Engineer: The target is a TerB family tellurite resistance protein from Moorena.

Target sequence: MNTNKTLLAFLLALSDLDTPLSKAENKMLAEIGDQLDAQPLAWERYTKPKLLEMIAANPKLNQRYQSYYKQLDTTVDIPPDYIPTEAEIQPVNTPSRTSIMRGHKPKSSPTSYDQQINNIVIVVSRTEQPEAAVKQLPLEKLKQFLGTSKK

Starting minibinder sequence: SKIKELFKKFKNNKKIKPFLELDEEKQIYFLPYEKEGETIYLTAEKIGENTYRFKIVKRGETLISETPDVSEEEAREKIKKYLNEEFIEEVLNQ

The predicted pose of the binder on its target:
Amino acid sequence: MNTNKTLLAFLLALSDLDTPLSKAENKMLAEIGDQLDAQPLAWERYTKPKLLEMIAANPKLNQRYQSYYKQLDTTVDIPPDYIPTEAEIQPVNTPSRTSIMRGHKPKSSPTSYDQQINNIVIVVSRTEQPEAAVKQLPLEKLKQFLGTSKK
Amino acid sequence: SKIKELFKKFKNNKKIKPFLELDEEKQIYFLPYEKEGETIYLTAEKIGENTYRFKIVKRGETLISETPDVSEEEAREKIKKYLNEEFIEEVLNQ
């Protein structure tokens, strides 16, 4: 099962960002989160190019993103324990106002790596300060793993 | 394929971006609908023999999200409702 290295590298890069996202960047990230929520299978053809465009337009974010992407690209397997769980994202989660039913809500645990990574990005994208929200997530285990994982 | 034709009709609206048909046999449809600077995302997806997923998402909110156990004909009727322009305008104005 392939890990979405683009989304994960983006989360890691965002967590390293020491300046706020601009209003335009916040809007684009919110749209990316909406697209991931609506249809994750549109990622390659629709959502991914928009995210990459946003990253490329922010030099500090892009520098960190490219570094993490390289580390992820050379890593064989990431243990599931290093991806923040549903319980660990709960402090930043914002409930929907008008949802009839939340069909994407996990039952008790995520069904796949990529579904949980998508859920993290969706939750973070819906906060007022995504760069601050992502810092509340336990990503240091993953950063250390990427720095020491050599196979 | 009859769900695909409903989406094609709506896709030809000049405010609709080209839809990603990841696999038309799997009946996966994604439709960004934009009006007056507002965008909503509508999707319909067959995820099982008699199970479909429908979502309408707007500005960081999931407005409709359901996975009913319905036949293809019942799914078509729900899609017709969601692709109704009056209903979409209601959603945009919530």

Analyst: All structures and binding outcomes discussed here are computed predictions, not measurements.

Engineer: What does G to A at binder position 60 do?

Analyst: It is predicted to weaken binding greatly. In this loop, the glycine backbone hydrogen-bonds to target D34 and R126, while the alanine variant cannot be placed reliably on the target. The loop may need a backbone shape that glycine adopts more easily.

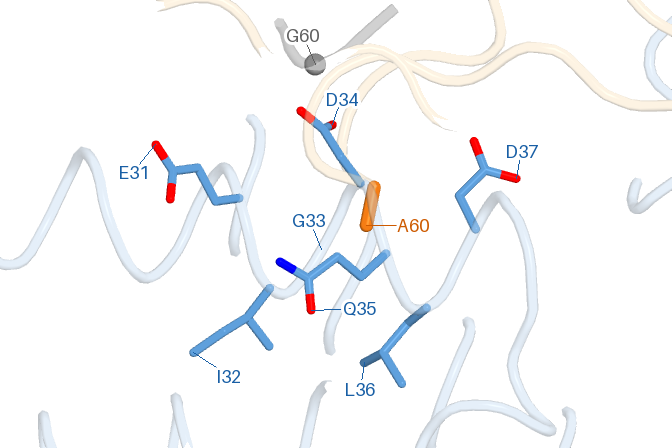
G to A at position 60, overlaid on the earlier pose, with the old residue gray, the new one orange and target residues, including D34 and Q35, blue. These views use one predicted model apiece and draw its polar contacts as dashes; a bond that most other predictions lack is treated as absent in the text.

Engineer: And L to A at position 63, in strand 5?

Analyst: Predicted binding is sharply reduced, so the starting design remains the baseline. Leucine only grazes target I100, yet with alanine the binding mode becomes uncertain. So faint a contact does not explain the loss.

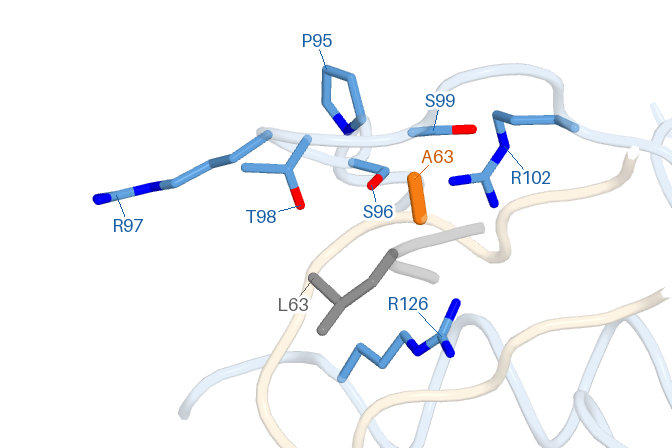
L to A at position 63, overlaid on the earlier pose near target T98, S99 and R126.

Engineer: What about P to I at position 32 with T to A at position 43?

Analyst: The pair is predicted to strengthen binding greatly and becomes the baseline. In strand 2, isoleucine keeps proline's contact with target Y46. In strand 3, alanine rests against target Q39, where threonine made a hydrogen bond. The binder shifts: its E45 loses a hydrogen bond to target Q39, its R59 gains a salt bridge to target D34, and its K55 and L63 settle against target D37 and R126, respectively. Isoleucine generally suits strands better than proline, and alanine may allow a closer approach, but neither mutation can be credited alone.

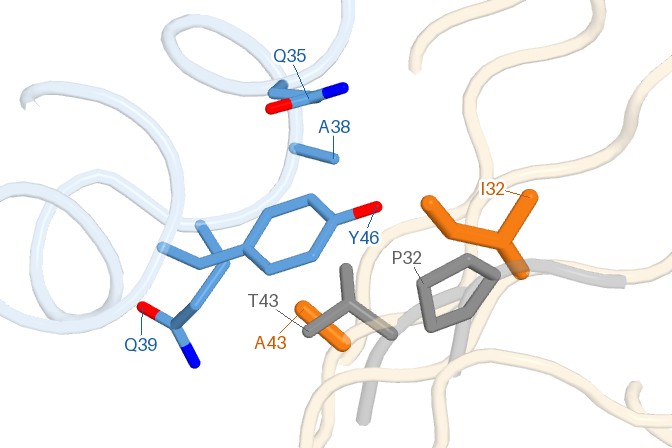
P to I at position 32 and T to A at position 43, with target Q35, A38, Q39 and Y46.

Engineer: How does N to G at position 84 fare?

Analyst: Predicted binding is improved, and the mutation is kept. Neither residue in this loop touches the target steadily, and binder K55 loses its hydrogen bond to the backbone of target D37. The contacts leave the gain unexplained.

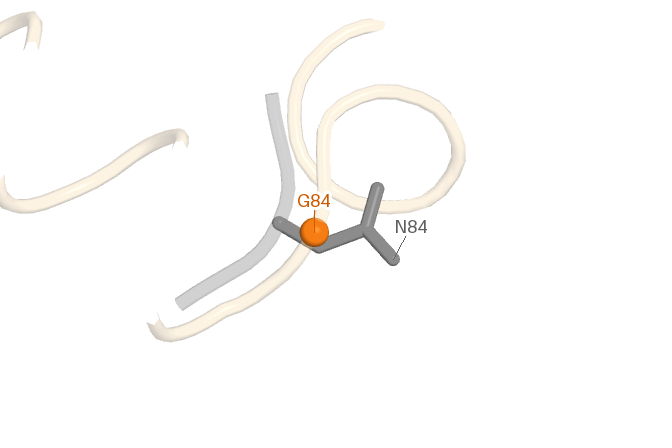
N to G at position 84, with no target residue close enough to draw.

Engineer: The next step is P to A at position 68, in strand 5.

Analyst: That is predicted to improve binding and joins the baseline. Neither residue holds a target contact, but new backbone hydrogen bonds link binder L63 to target T98 and binder S65 to target R102. Removing proline may let this strand pair more fully with the target's strand.

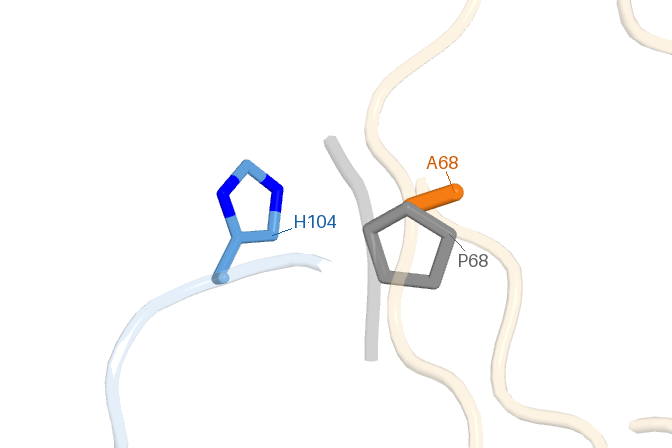
P to A at position 68, near target H104.

Engineer: What happens with I to N at position 28, in strand 2?

Analyst: Predicted binding is about the same, so isoleucine stays. A hydrophobic contact with target L41 gives way to a hydrogen bond with target Q39, possibly an even trade.

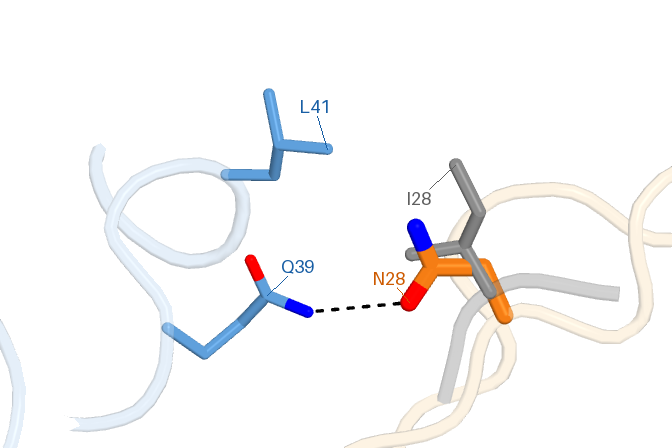
I to N at position 28, with target Q39 and L41.

Engineer: And A to L at position 43 with E to Q at position 66?

Analyst: Together they are predicted to impair binding severely and are dropped. Leucine still meets target Q39, but glutamine in strand 5 loses glutamate's contact with target R102. Binder F30 and I32 leave target Q35, and the backbone of binder E21 loses its hydrogen bond to target R45, although binder Y41 gains target A38. This step cannot apportion the loss between the mutations.

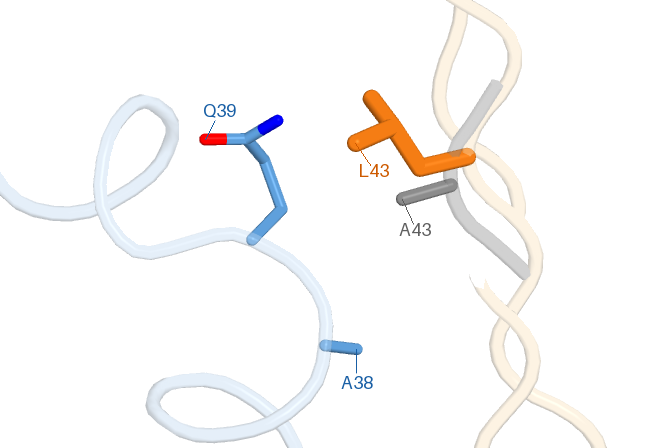
A to L at position 43, with target A38 and Q39.

Engineer: What about Y to R at position 29, in strand 2?

Analyst: Predicted binding is essentially unchanged, and tyrosine stays. Both residues only brush target Q39, so this side chain probably contributes little to the interface.

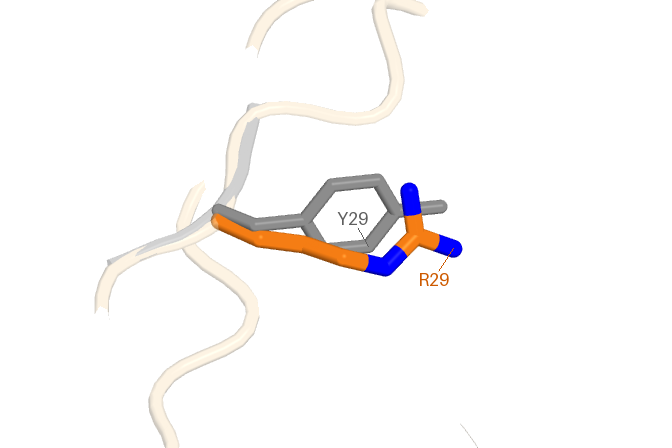
Y to R at position 29, with no target residue near enough to show.

Engineer: Suppose Y to A at position 29 comes with Y to W at position 41?

Analyst: This is predicted to weaken binding, so the baseline stands. Alanine gives up the faint contact with target Q39. In strand 3, tryptophan keeps target D34 and Q35 and reaches E31, while binder I32 loses target Q35. The larger ring may disturb its neighbours, though its effect is not isolated.

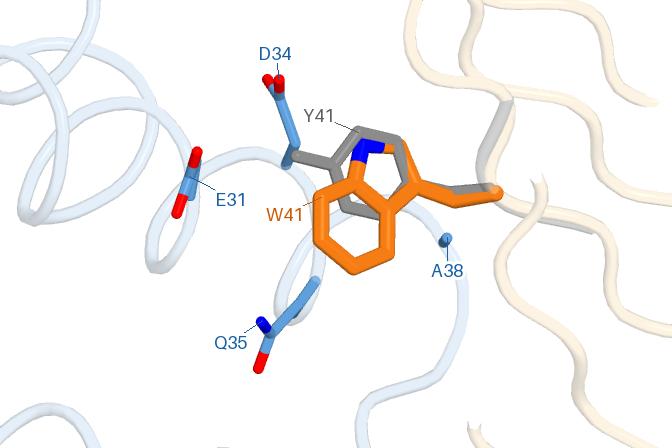
Y to W at position 41, with target E31, D34, Q35 and A38.

Engineer: What does A to L at position 68 do?

Analyst: It leaves predicted binding about level and is not kept. Leucine just reaches target H104, where alanine has no steady contact, but that seems too little to matter.

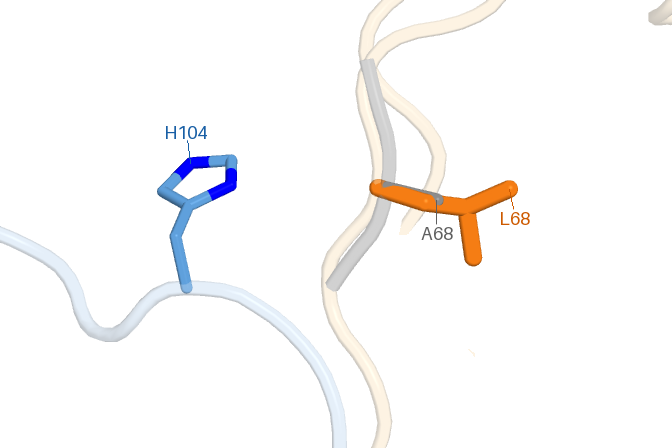
A to L at position 68, beside target H104.

Engineer: And A to L at position 43 on its own?

Analyst: Predicted binding is greatly reduced, so alanine stays. Alanine sits against target Q39, whereas leucine only skims A38 and Q39, and binder F30 and I32 again lose target Q35. The extra bulk probably holds the sheet away from the target helix. It could account for the earlier loss without the mutation at position 66.

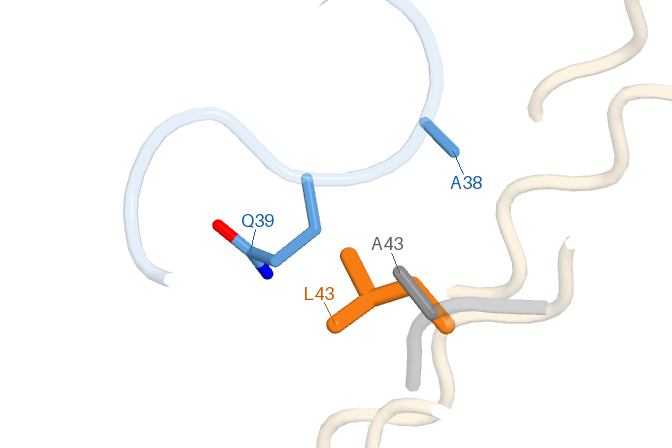
A to L at position 43, facing target A38 and Q39.

Engineer: How about P to L at position 18 with F to W at position 30?

Analyst: The combination is predicted to impair binding and is set aside. In strand 1, leucine touches target Y46 as proline does. In strand 2, tryptophan adds target Y46 to Q35, Q39 and A42. Binder Y41 and S65 gain target A38 and M101, respectively, but binder I32 loses target Q35, and binder G60 loses its backbone hydrogen bond to target R97. Added contacts need not mean a better fit.

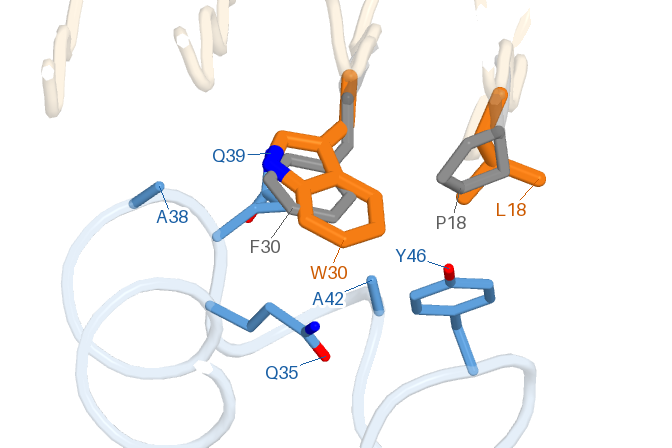
P to L at position 18 and F to W at position 30, with target Q35, Q39, A42 and Y46.

Engineer: Next is F to Y at position 30 with I to V at position 64.

Analyst: Predicted binding is reduced, and neither is kept. Tyrosine retains target Q39 and A42 but loses Q35. In strand 5, valine meets target I100 instead of R102. Binder G60 loses its hydrogen bond to target R97, though binder R59 also escapes that arginine's like charge. Either the added hydroxyl or the shorter side chain could be responsible.

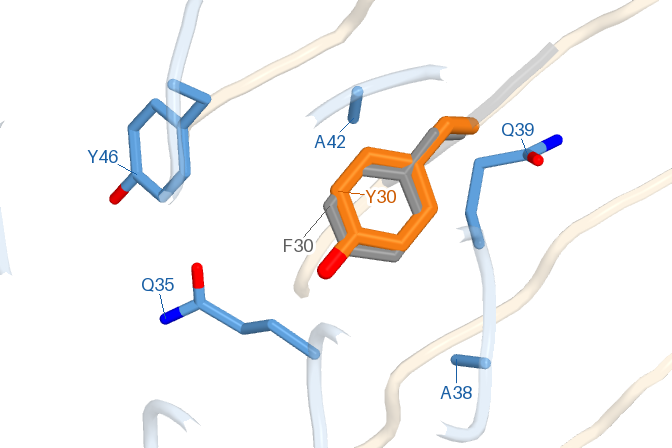
F to Y at position 30, with target Q35, Q39, A42 and Y46.

Engineer: What about E to R at position 21, in strand 1?

Analyst: There is little change in predicted binding, so glutamate stays. Both residues hydrogen-bond to target R45 through their backbone, which may be why reversing the charge is tolerated. A new bond from the backbone of binder Y29 to target Q39 brings no evident benefit.

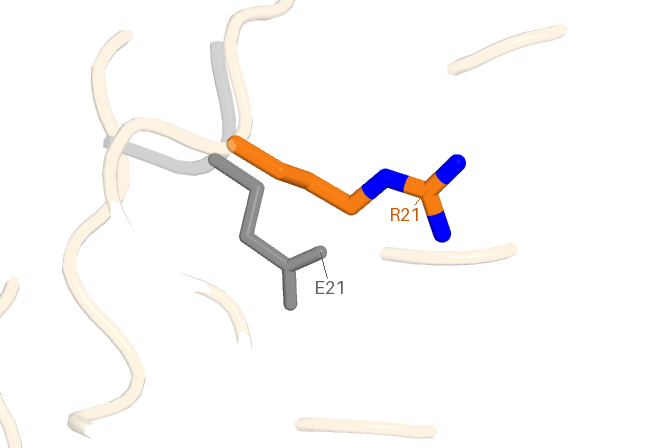
E to R at position 21, with no target residue within drawing range.

Engineer: And L to M at position 20, in the same strand?

Analyst: Predicted binding is comparable, and leucine stays. Methionine keeps target Y46 and adds R45, and the bond from binder Y29 to target Q39 appears again. Either hydrophobic side chain seems adequate against the aromatic ring.

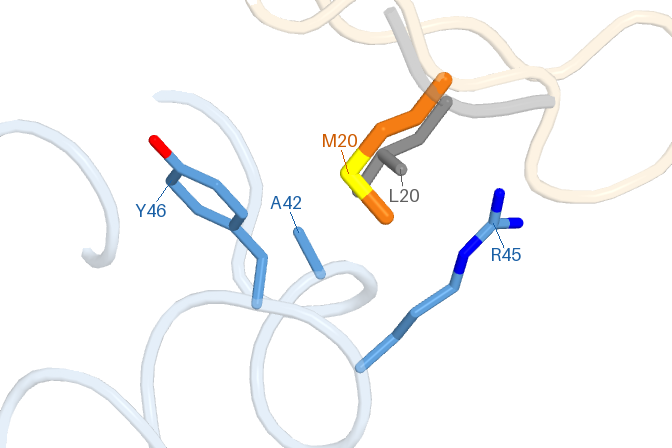
L to M at position 20, with target A42, R45 and Y46.

Engineer: How does A to T at position 68 fare?

Analyst: Predicted binding holds steady, as does the baseline. Threonine adds only a glancing contact with target G103. Alanine, leucine and threonine behave alike, suggesting that what matters here is the absence of proline.

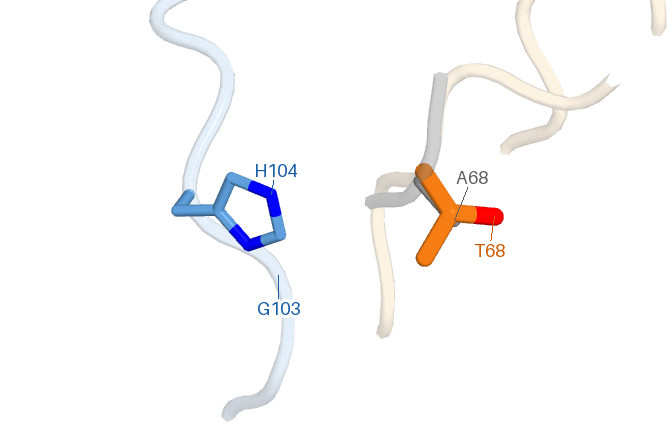
A to T at position 68, near target G103 and H104.

Engineer: What does I to Y at position 64 do?

Analyst: It is predicted to weaken binding substantially, so isoleucine stays. Tyrosine keeps target R102 and adds I100, and binder R59 no longer lies close to target R97, but binder S65 loses its hydrogen bond to target D37. The bulky ring may unsettle the paired strands.

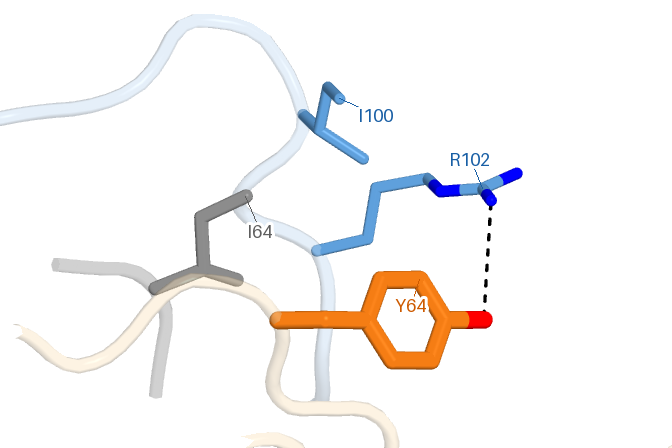
I to Y at position 64, with the old binder overlaid on the new pose beside target I100 and R102.

Engineer: And P to K at position 18?

Analyst: Predicted binding is roughly unchanged, and proline stays. Lysine also lies against target Y46, perhaps through its hydrocarbon stem. Binder I32 loses target Q35 here too, so losing that contact is not always costly.

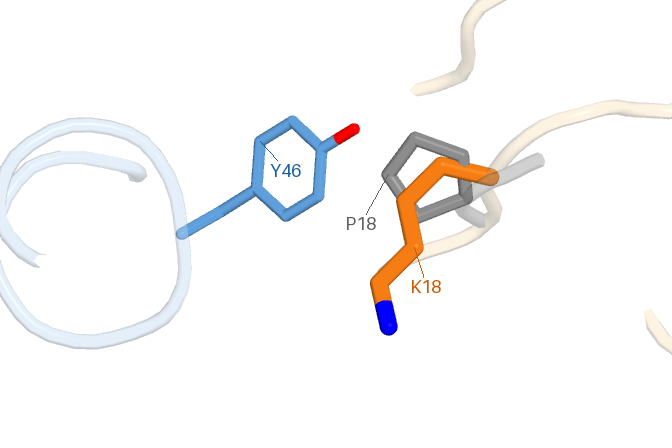
P to K at position 18, beside target Y46.

Engineer: Which design ranks best overall?

Analyst: The one carrying P to I at position 32, T to A at position 43, P to A at position 68 and N to G at position 84. Its predicted binding is greatly improved over the start, and its interface is modelled with confidence.

Its sequence: SKIKELFKKFKNNKKIKPFLELDEEKQIYFLIYEKEGETIYLAAEKIGENTYRFKIVKRGETLISETADVSEEEAREKIKKYLGEEFIEEVLNQ

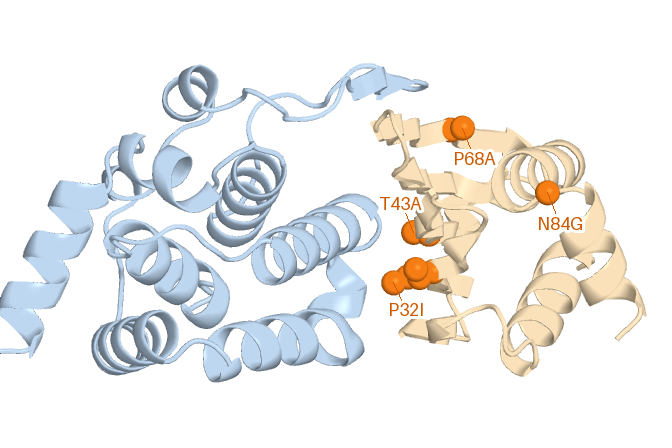
The whole final complex, with the target pale blue, the binder pale orange and side chains that differ from the start as orange spheres.

Engineer: So what does this target want from a binder?

Analyst: The predictions favor a sheet lying close against the target's helical surface from D34 to Y46. On the binder, that means small alanine at position 43, with hydrophobic or aromatic L22, F30, I32, Y41 and V57 around it. Positively charged binder K55 and R59 form salt bridges with target D37 and D34, respectively.

They also favor backbone pairing of binder L63, S65 and T67 along target T98 to R102, with glycine at binder position 60, leucine at 63, isoleucine at 64 and no proline at 68. Away from the interface, glycine is preferred at 84.

Binder positions 18, 20, 21, 28 and 29 tolerate the single mutations tried. The predictions argue most strongly against alanine at 60 or 63, leucine at 43 and tyrosine at 64. Larger aromatics at 30 and 41 are also suspect, though that evidence comes only from paired mutations.